# A minibinder against an Acinetobacter diguanylate cyclase

The binder covered a patch of Acinetobacter diguanylate cyclase formed by two helices, the end of a strand and the neighbouring loops. This surface mixed exposed hydrophobic side chains with aspartates and accessible backbone groups, and the 85-residue minibinder met it with its third and fourth helices.

Target sequence: MPSDLMTVDPLTQILNRRGISNRFNEIQNNRASSEHSICVALIDIDYFKKINDQYGHDAGDQVLIDIAQLLRLNTMQPDHVGRFGGEEFLIIFEDTSTEVAQQILERCRLAIEQHRLNYQDYSIQLTASFGLSCSSQIGIDQHSLILVANQALYQAKNAGRNQICIA

Starting binder: SLVDEAERVVKNFVKLLIEYGGSDEDYEKFLKEFEERVKKMSKEEKRELKKRLKVLYVEVMDTLSGALAKRFLQFMKDVFRAINQ

Co-folded model of the target and the binder:
């Protein structure tokens, strides 16, 4: 109960930033060798400010809830899904190759694109952009993985959004 | 091996799902068989199993649509939950 309040985002019921950090620390503490692969994905909702401006913040909150649910649905527990920022999400894939992580993210991307959020009398359609960073080698540093994933996310946004870029 | 056996249980469920739609009775039967094998596994065996099942998950989902995809997705969610219990 108290640990859930400190590591879980109350709106979306997925990990918050602290929860994400705790999970990275657990992975590092349990690793015996550099042979374990890990991938990190950063996800940003395309044009989220515009959704809030057009439909109100309650609609934006429902978008965040729905996206969190779609990300959880299409990942395998205990893949770690968290809210990293206001409209940003993060997924940690343990022992997962770049190819497999990319295929799971493509399922997430399509699920979001195909989702129709019915809020009051509105039907809201949205997309998300994804940056993927993976390490199959030594020195898995969470900050470096997140930095590189963020660079890939910026590339996805600059390339037209609604797509996955891999570092 | 225990990992091979557990993976085969999932593959056999996929066969029944594709061929017959996977009744609720089949679902529960195969999940129980899977759970029995996982109970005997070491941490390292569970880790290897998760790696293989993630590959199987993406491969099978590429071949399914509609109700079959939804049912397989739910089965795999329960399978992964069982490994991590």

All structures and binding effects here were computed, and none was tested experimentally. Each design added swaps to the parent, meaning the best binder up to that point. Residues belong to the binder unless marked as the target's.

## The target's Met76 patch and Asp95 loop

The first design changed Asp62 to Lys and Phe80 to Met. Asp62, on helix 3, grazed target Gln103, while Phe80, on helix 4, rested against target Met76. Taken on its own, this pair appeared to disfavor binding in the model. Met80 kept the contact, but Tyr57 and Asn84 lost hydrogen bonds to the target backbone, suggesting a shifted fit. The starting binder remained the parent.

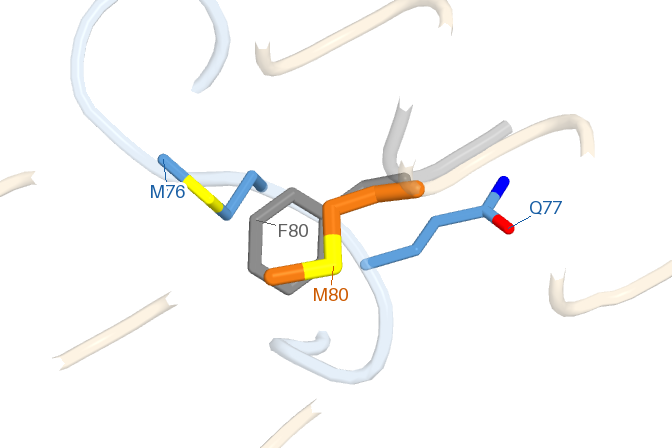
Phe80 to Met, with the old side chain gray, the new one orange, and target Met76 and Gln77 blue. Dashes in these pictures mark polar contacts in a single prediction; the discussion ignores those that don't recur across predictions.

Next came Arg47 to Lys and Val58 to Thr, both on helix 3. Arg47 had hydrogen-bonded to target His36 and formed a salt bridge with target Asp95, and Val58 lay against target Gln103 and Ile104. The complex was predicted to be far looser than the parent's. No reliable binding arrangement emerged, so lysine's shorter reach and threonine's polarity were only possible explanations.

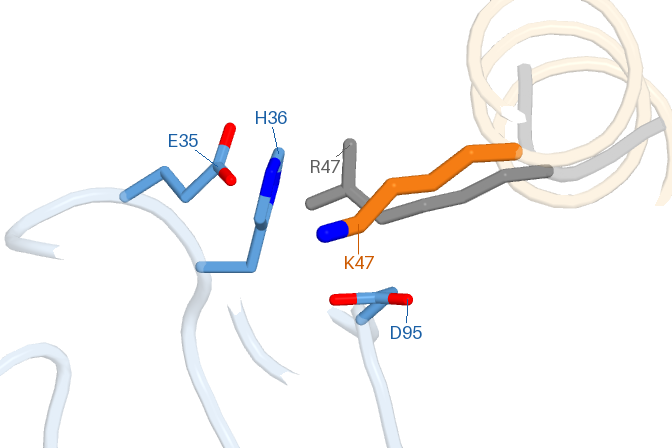
Arg47 to Lys beside target Glu35, His36 and Asp95.

Another design combined Arg47 to Met, Met76 to Leu and Phe80 to Tyr, replacing the partner of target Asp95 and two helix 4 residues touching target Met76. Should these swaps be made, the prediction went, recognition would deteriorate sharply. The binder could not be placed with confidence. Methionine cannot form a salt bridge, but that loss was not isolated.

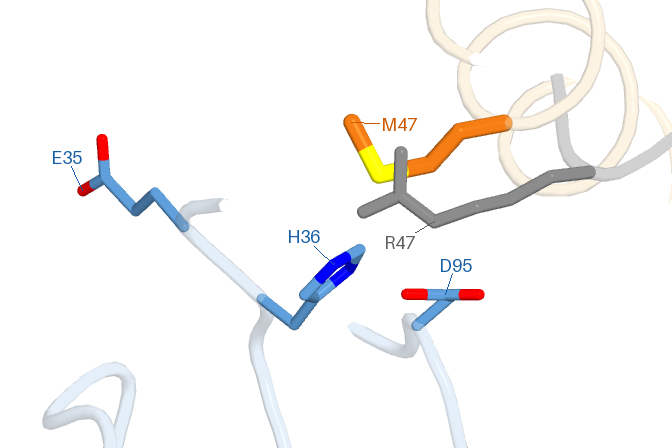
Arg47 to Met near target Glu35, His36 and Asp95.

Met61 to Leu, Met76 to Leu and Lys77 to Pro followed. The methionines had touched target Arg107 and Met76, respectively, and Lys77 hydrogen-bonded to the backbone of target Arg72, Leu73 and Thr75. When introduced, these swaps severely impaired predicted binding, leaving no dependable complex. Proline cannot donate those bonds and probably also distorted helix 4.

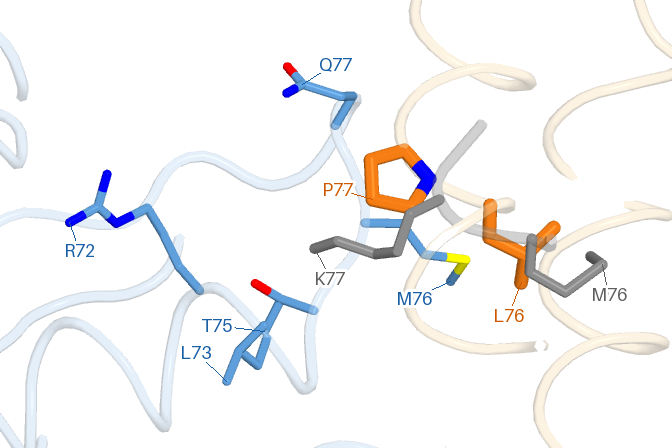
Lys77 to Pro and Met76 to Leu facing target Arg72, Leu73, Thr75 and Met76.

The next design changed Lys51 to Ile, Arg71 to Gln and Arg81 to Ala. Lys51, on helix 3, leaned on target Asp95, while the helix 4 arginines had no lasting target contact. Here's what the trio did: it raised predicted affinity, and all three swaps entered the parent. Ile51 touched both His36 and Asp95 of the target. A compact hydrophobic side chain plausibly suited a spot where lysine had made no salt bridge, though the other swaps may have contributed.

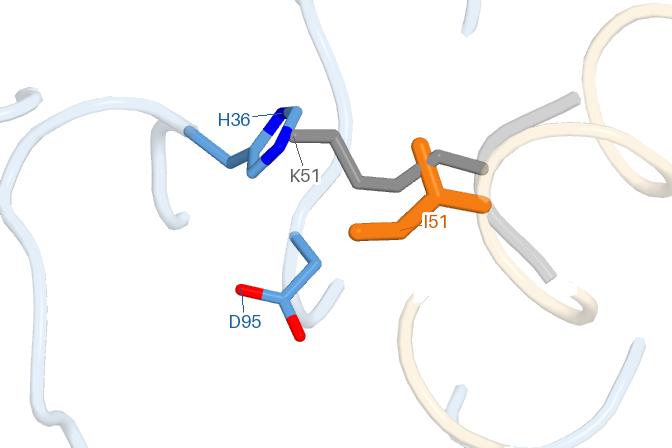
Lys51 to Ile beside target His36 and Asp95.

## The helix 3 face and the tip of helix 4

Ile51 to Arg came with Met61 to Glu and Asn84 to Ser. Ile51 had covered target His36 and Asp95, Met61 lay along target Arg107, and Asn84 brushed target Gln77. With these swaps, the binder was predicted to rank far below the parent. Glu61 gained a salt bridge to target Arg107, but Arg51 hardly reached its neighbours and Lys54 left target Val100 and Ile104. Lost packing may have outweighed the new charge pair.

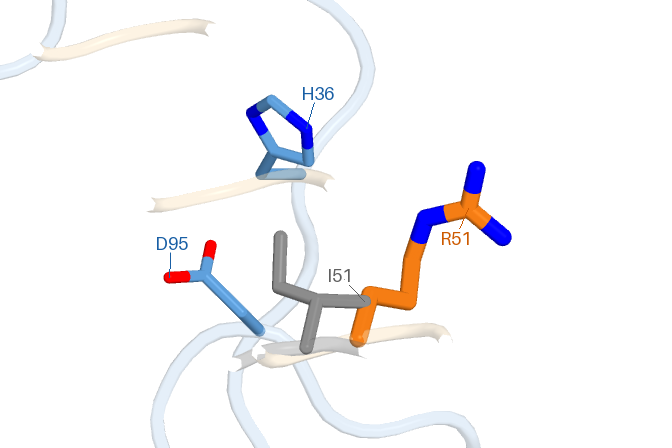
Ile51 to Arg with target His36 and Asp95.

Thr63 to Lys and Asn84 to Thr altered a helix 3 position off the interface and the light contact with target Gln77. Taken on its own, the pair appeared binding-neutral in the model and was not kept. Lys63 stayed clear and Thr84 only grazed target Gln77. Asp62 lost a hydrogen bond to target Gln103, apparently at little cost.

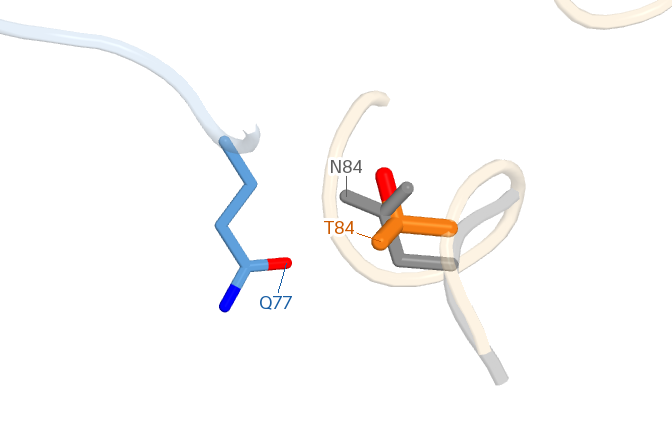
Asn84 to Thr next to target Gln77.

Then came Arg47 to Gln, Met76 to Ile and Phe80 to Arg. Arg47 had paired with target Asp95, while Phe80 and, marginally, Met76 touched target Met76. The computed complex was likely much looser than the parent's, and its geometry was too uncertain to read. Removing a salt bridge while putting charge on a hydrophobic patch could have hurt twice.

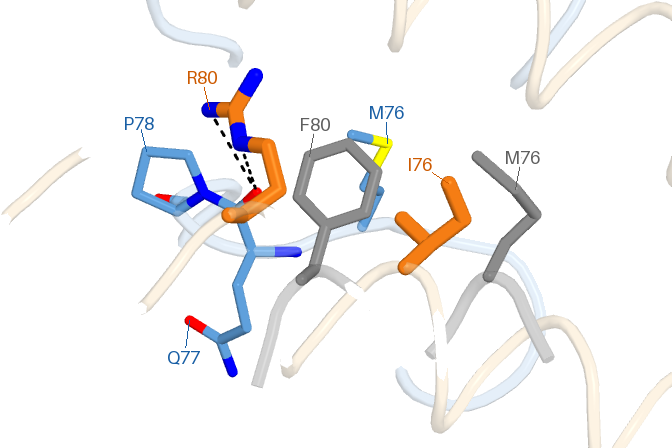
Phe80 to Arg and Met76 to Ile opposite target Met76, Gln77 and Pro78.

Ile51 to Met was paired with Tyr57 to Thr. Ile51 had contacted target His36 and Asp95, while Tyr57 reached from helix 3 to target Met76 and the backbone of target Asn74. Should both swaps be made, recognition was expected to deteriorate greatly. Met51 lost target His36, and Thr57 still touched target Met76 but lacked the backbone hydrogen bond. Threonine was probably too short, although either swap could have been responsible.

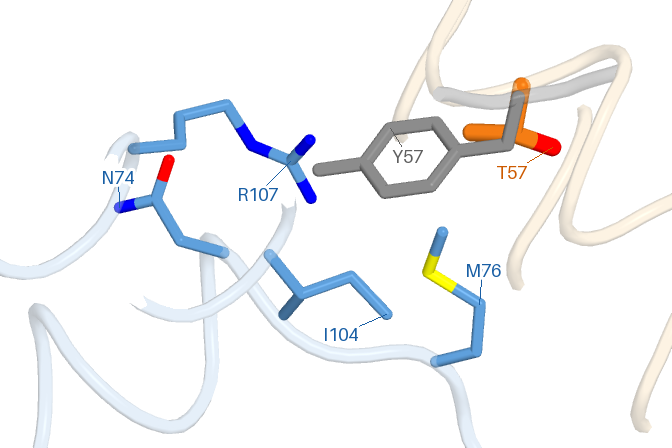
Tyr57 to Thr among target Asn74, Met76, Ile104 and Arg107.

On helix 4, Leu68 to Glu accompanied Asn84 to Thr. Leu68 had no persistent target partner, and Asn84 skimmed target Gln77. When introduced, the swaps had no appreciable effect on predicted binding. Contacts were essentially unchanged, as might be expected of peripheral positions, and the parent stayed.

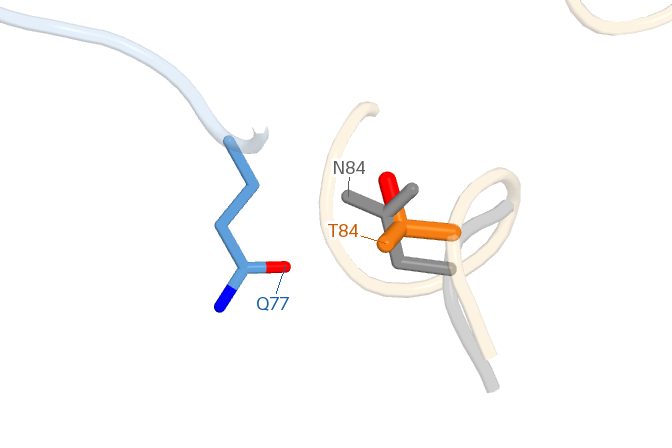
Asn84 to Thr alongside target Gln77.

Another design made three swaps: Ile51 to Tyr by target His36 and Asp95, and Met76 to Phe and Phe80 to Ala by target Met76. Here's what they did: they lowered predicted affinity steeply. Tyr51 lost target Asp95, Phe76 scarcely engaged, and Lys77 lost its bond to the backbone of target Leu73. Ala80 touched target Met76 and Gln77, but redistributing so much bulk may have disturbed both helices' fit.

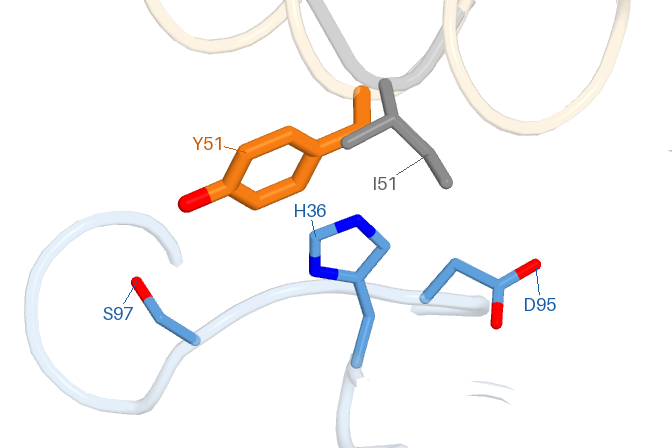
Ile51 to Tyr near target His36, Asp95 and Ser97.

Asp62 to Lys was then tried with Phe80 to Leu. In this parent, Asp62 hydrogen-bonded to target Gln103 and Phe80 sat on target Met76. With these swaps, the binder likely ranked below the parent in predicted binding. Leu80 kept its contact, but Lys62 made no hydrogen bond, Val58 left target Ile104 and Leu73 left target Leu73. The damage seemed spread across the interface.

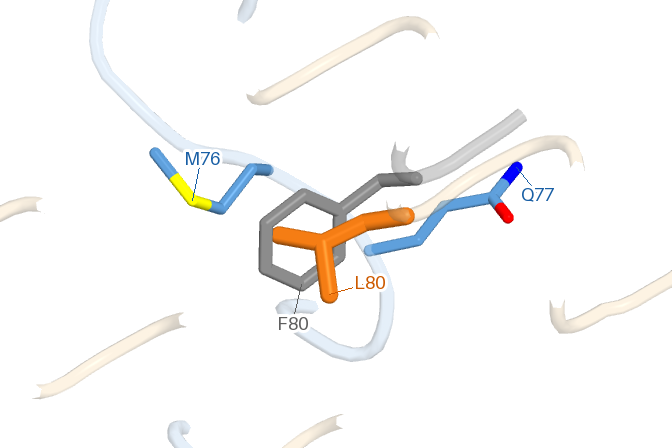
Phe80 to Leu beside target Met76 and Gln77.

## Around the target's Pro78, Asp95 and Leu73

Lys50 to Arg, on helix 3, came with Asn84 to Thr. Both old residues had grazed target Gln77, and Lys50 also brushed target Pro78. Taken on its own, this pair appeared to favor binding in the model, and the design became the parent. Arg50 formed a salt bridge with target Asp95, and Thr84 settled against target Gln77. Since Thr84 had appeared in two neutral designs, arginine's longer reach to the carboxylate was the likelier cause.

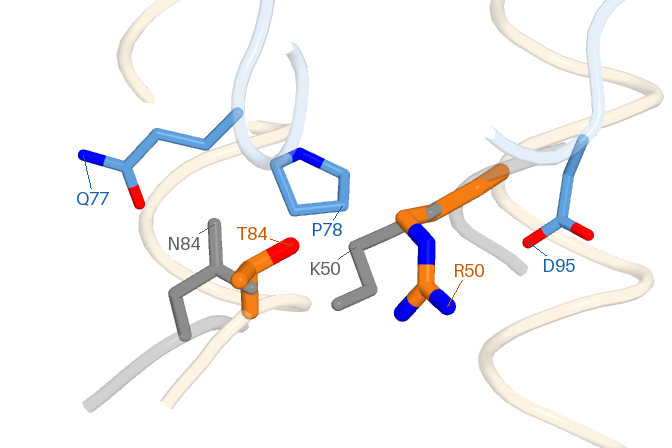
Lys50 to Arg and Asn84 to Thr with target Gln77, Pro78 and Asp95.

Glu44 to Asp, Leu73 to Phe and Phe80 to Ile came next. Glu44, on helix 3, had no regular partner, while on helix 4 Leu73 met target Leu73 and Phe80 met target Met76. The complex was predicted to be far looser than the parent's. Phe73 spread onto target Asn74 and Met76, yet Tyr57 and Val58 lost target Ile104. The larger ring, or the branched Ile80, may have displaced helix 3.

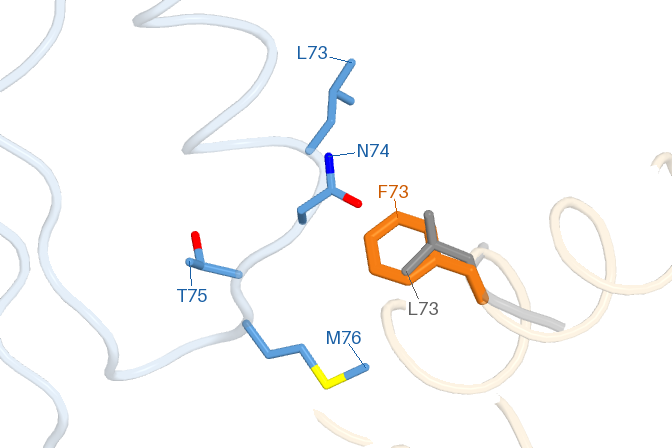
Leu73 to Phe facing target Leu73, Asn74, Thr75 and Met76.

Arg50 to His and Ile51 to Gln replaced a salt bridge and a packing contact, both with target Asp95. Should these swaps be made, recognition was predicted to deteriorate badly. His50 rested on target Pro78 instead, while Gln51 still touched target Asp95. Histidine, shorter and mostly neutral, probably could not stand in for arginine, and a polar residue at 51 may have added to the cost.

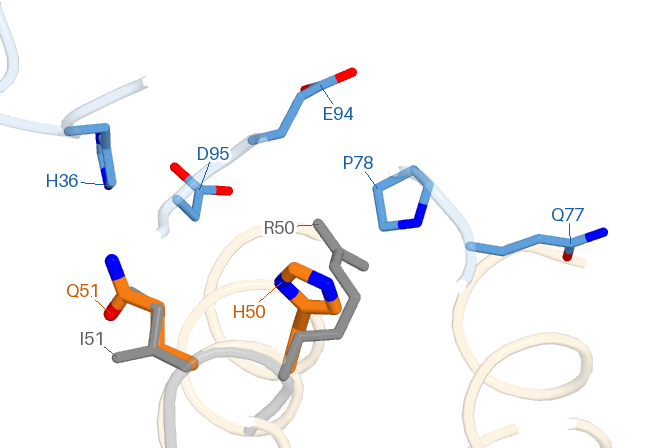
Arg50 to His and Ile51 to Gln near target His36, Pro78 and Asp95.

The following design combined Glu44 to His, Arg47 to Ser and Met76 to Trp. Glu44 was off the interface, Arg47 held target His36 and Asp95, and Met76 just reached target Met76. When introduced, these swaps left predicted binding about the same and were not kept. Ser47 hydrogen-bonded to target Asp95, and Trp76 pressed against target Met76. Arg50, absent when Arg47 was replaced earlier, may have made that salt bridge dispensable, or tryptophan may have compensated.

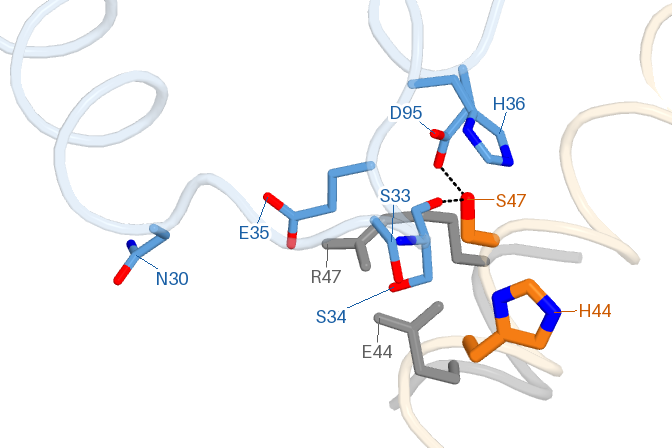
Arg47 to Ser and Glu44 to His by target Ser34, Glu35, His36 and Asp95.

## The target's Gln103 edge and Met76 patch

Asp62 to Lys was combined with Gln74 to Leu. Asp62 now had a hydrogen bond to target Gln103 and a salt bridge to target Arg107, while Gln74, on helix 4, had no stable contact. Here's what the pair did: it raised predicted affinity, and both swaps were carried forward. Lys62 kept the hydrogen bond, Leu74 lightly touched target Leu73, and Arg50 gained contact with target Pro78. These contacts did not clearly explain the gain, and Lys62 had also appeared in two poorer designs.

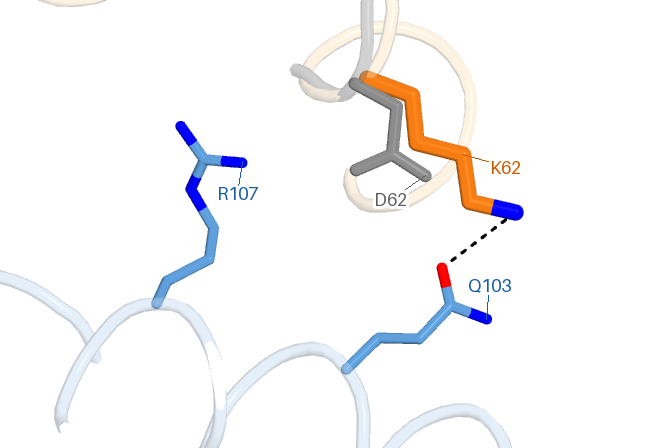
Asp62 to Lys beside target Gln103 and Arg107.

Lys70 to Leu and Phe80 to Met changed a non-contacting helix 4 residue and the ring on target Met76. With these swaps, the binder likely ranked alongside the parent in predicted binding, so the parent stayed. Met80 held target Met76, and Lys54 joined it there. Flexible, hydrophobic methionine apparently sufficed in this setting.

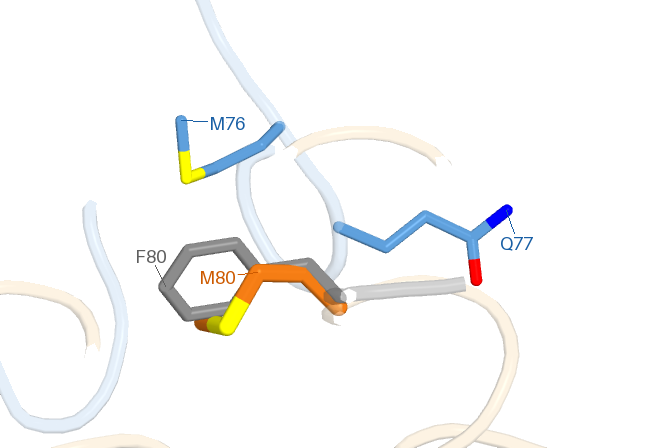
Phe80 to Met against target Met76 and Gln77.

## The whole interface

The best design carried Lys50 to Arg, Lys51 to Ile, Asp62 to Lys, Arg71 to Gln, Gln74 to Leu, Arg81 to Ala and Asn84 to Thr. It was predicted to bind far better than the start, with a confidently modelled interface.

Final binder: SLVDEAERVVKNFVKLLIEYGGSDEDYEKFLKEFEERVKKMSKEEKRELRIRLKVLYVEVMKTLSGALAKQFLLFMKDVFAAITQ

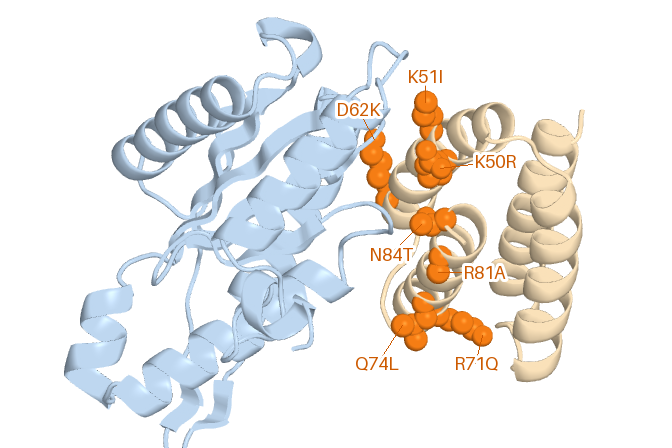
The final complex, with the target pale blue, the binder pale orange and side chains that differ from the start as orange spheres.

The predictions favored positive charge facing the target's aspartates: Arg47 and Arg50 at target Asp95, and Lys54 at target Asp79. Replacing Arg47 was tolerated only in a design that had Arg50. Beside them, isoleucine was preferred at 51, where designs with Arg, Met, Tyr or Gln all fared far worse, though always with other swaps aboard.

They also favored a closely fitted hydrophobic middle: Val58 on target Val100 and Ile104, Met61 along target Arg107, Leu73 on target Leu73, and Tyr57 and Phe80 around target Met76. Methionine was the only substitute tolerated at 80, and only in one setting. Lys77 supplied hydrogen bonds to the target backbone, and Lys62 one to target Gln103.

With the caution that swaps came in groups, the predictions argued against proline at 77, charge or a tiny side chain at 80, extra bulk at 73, and threonine at 57 or 58. An added salt bridge or a broader local contact did not pay when helix 3 lost its packing against the target.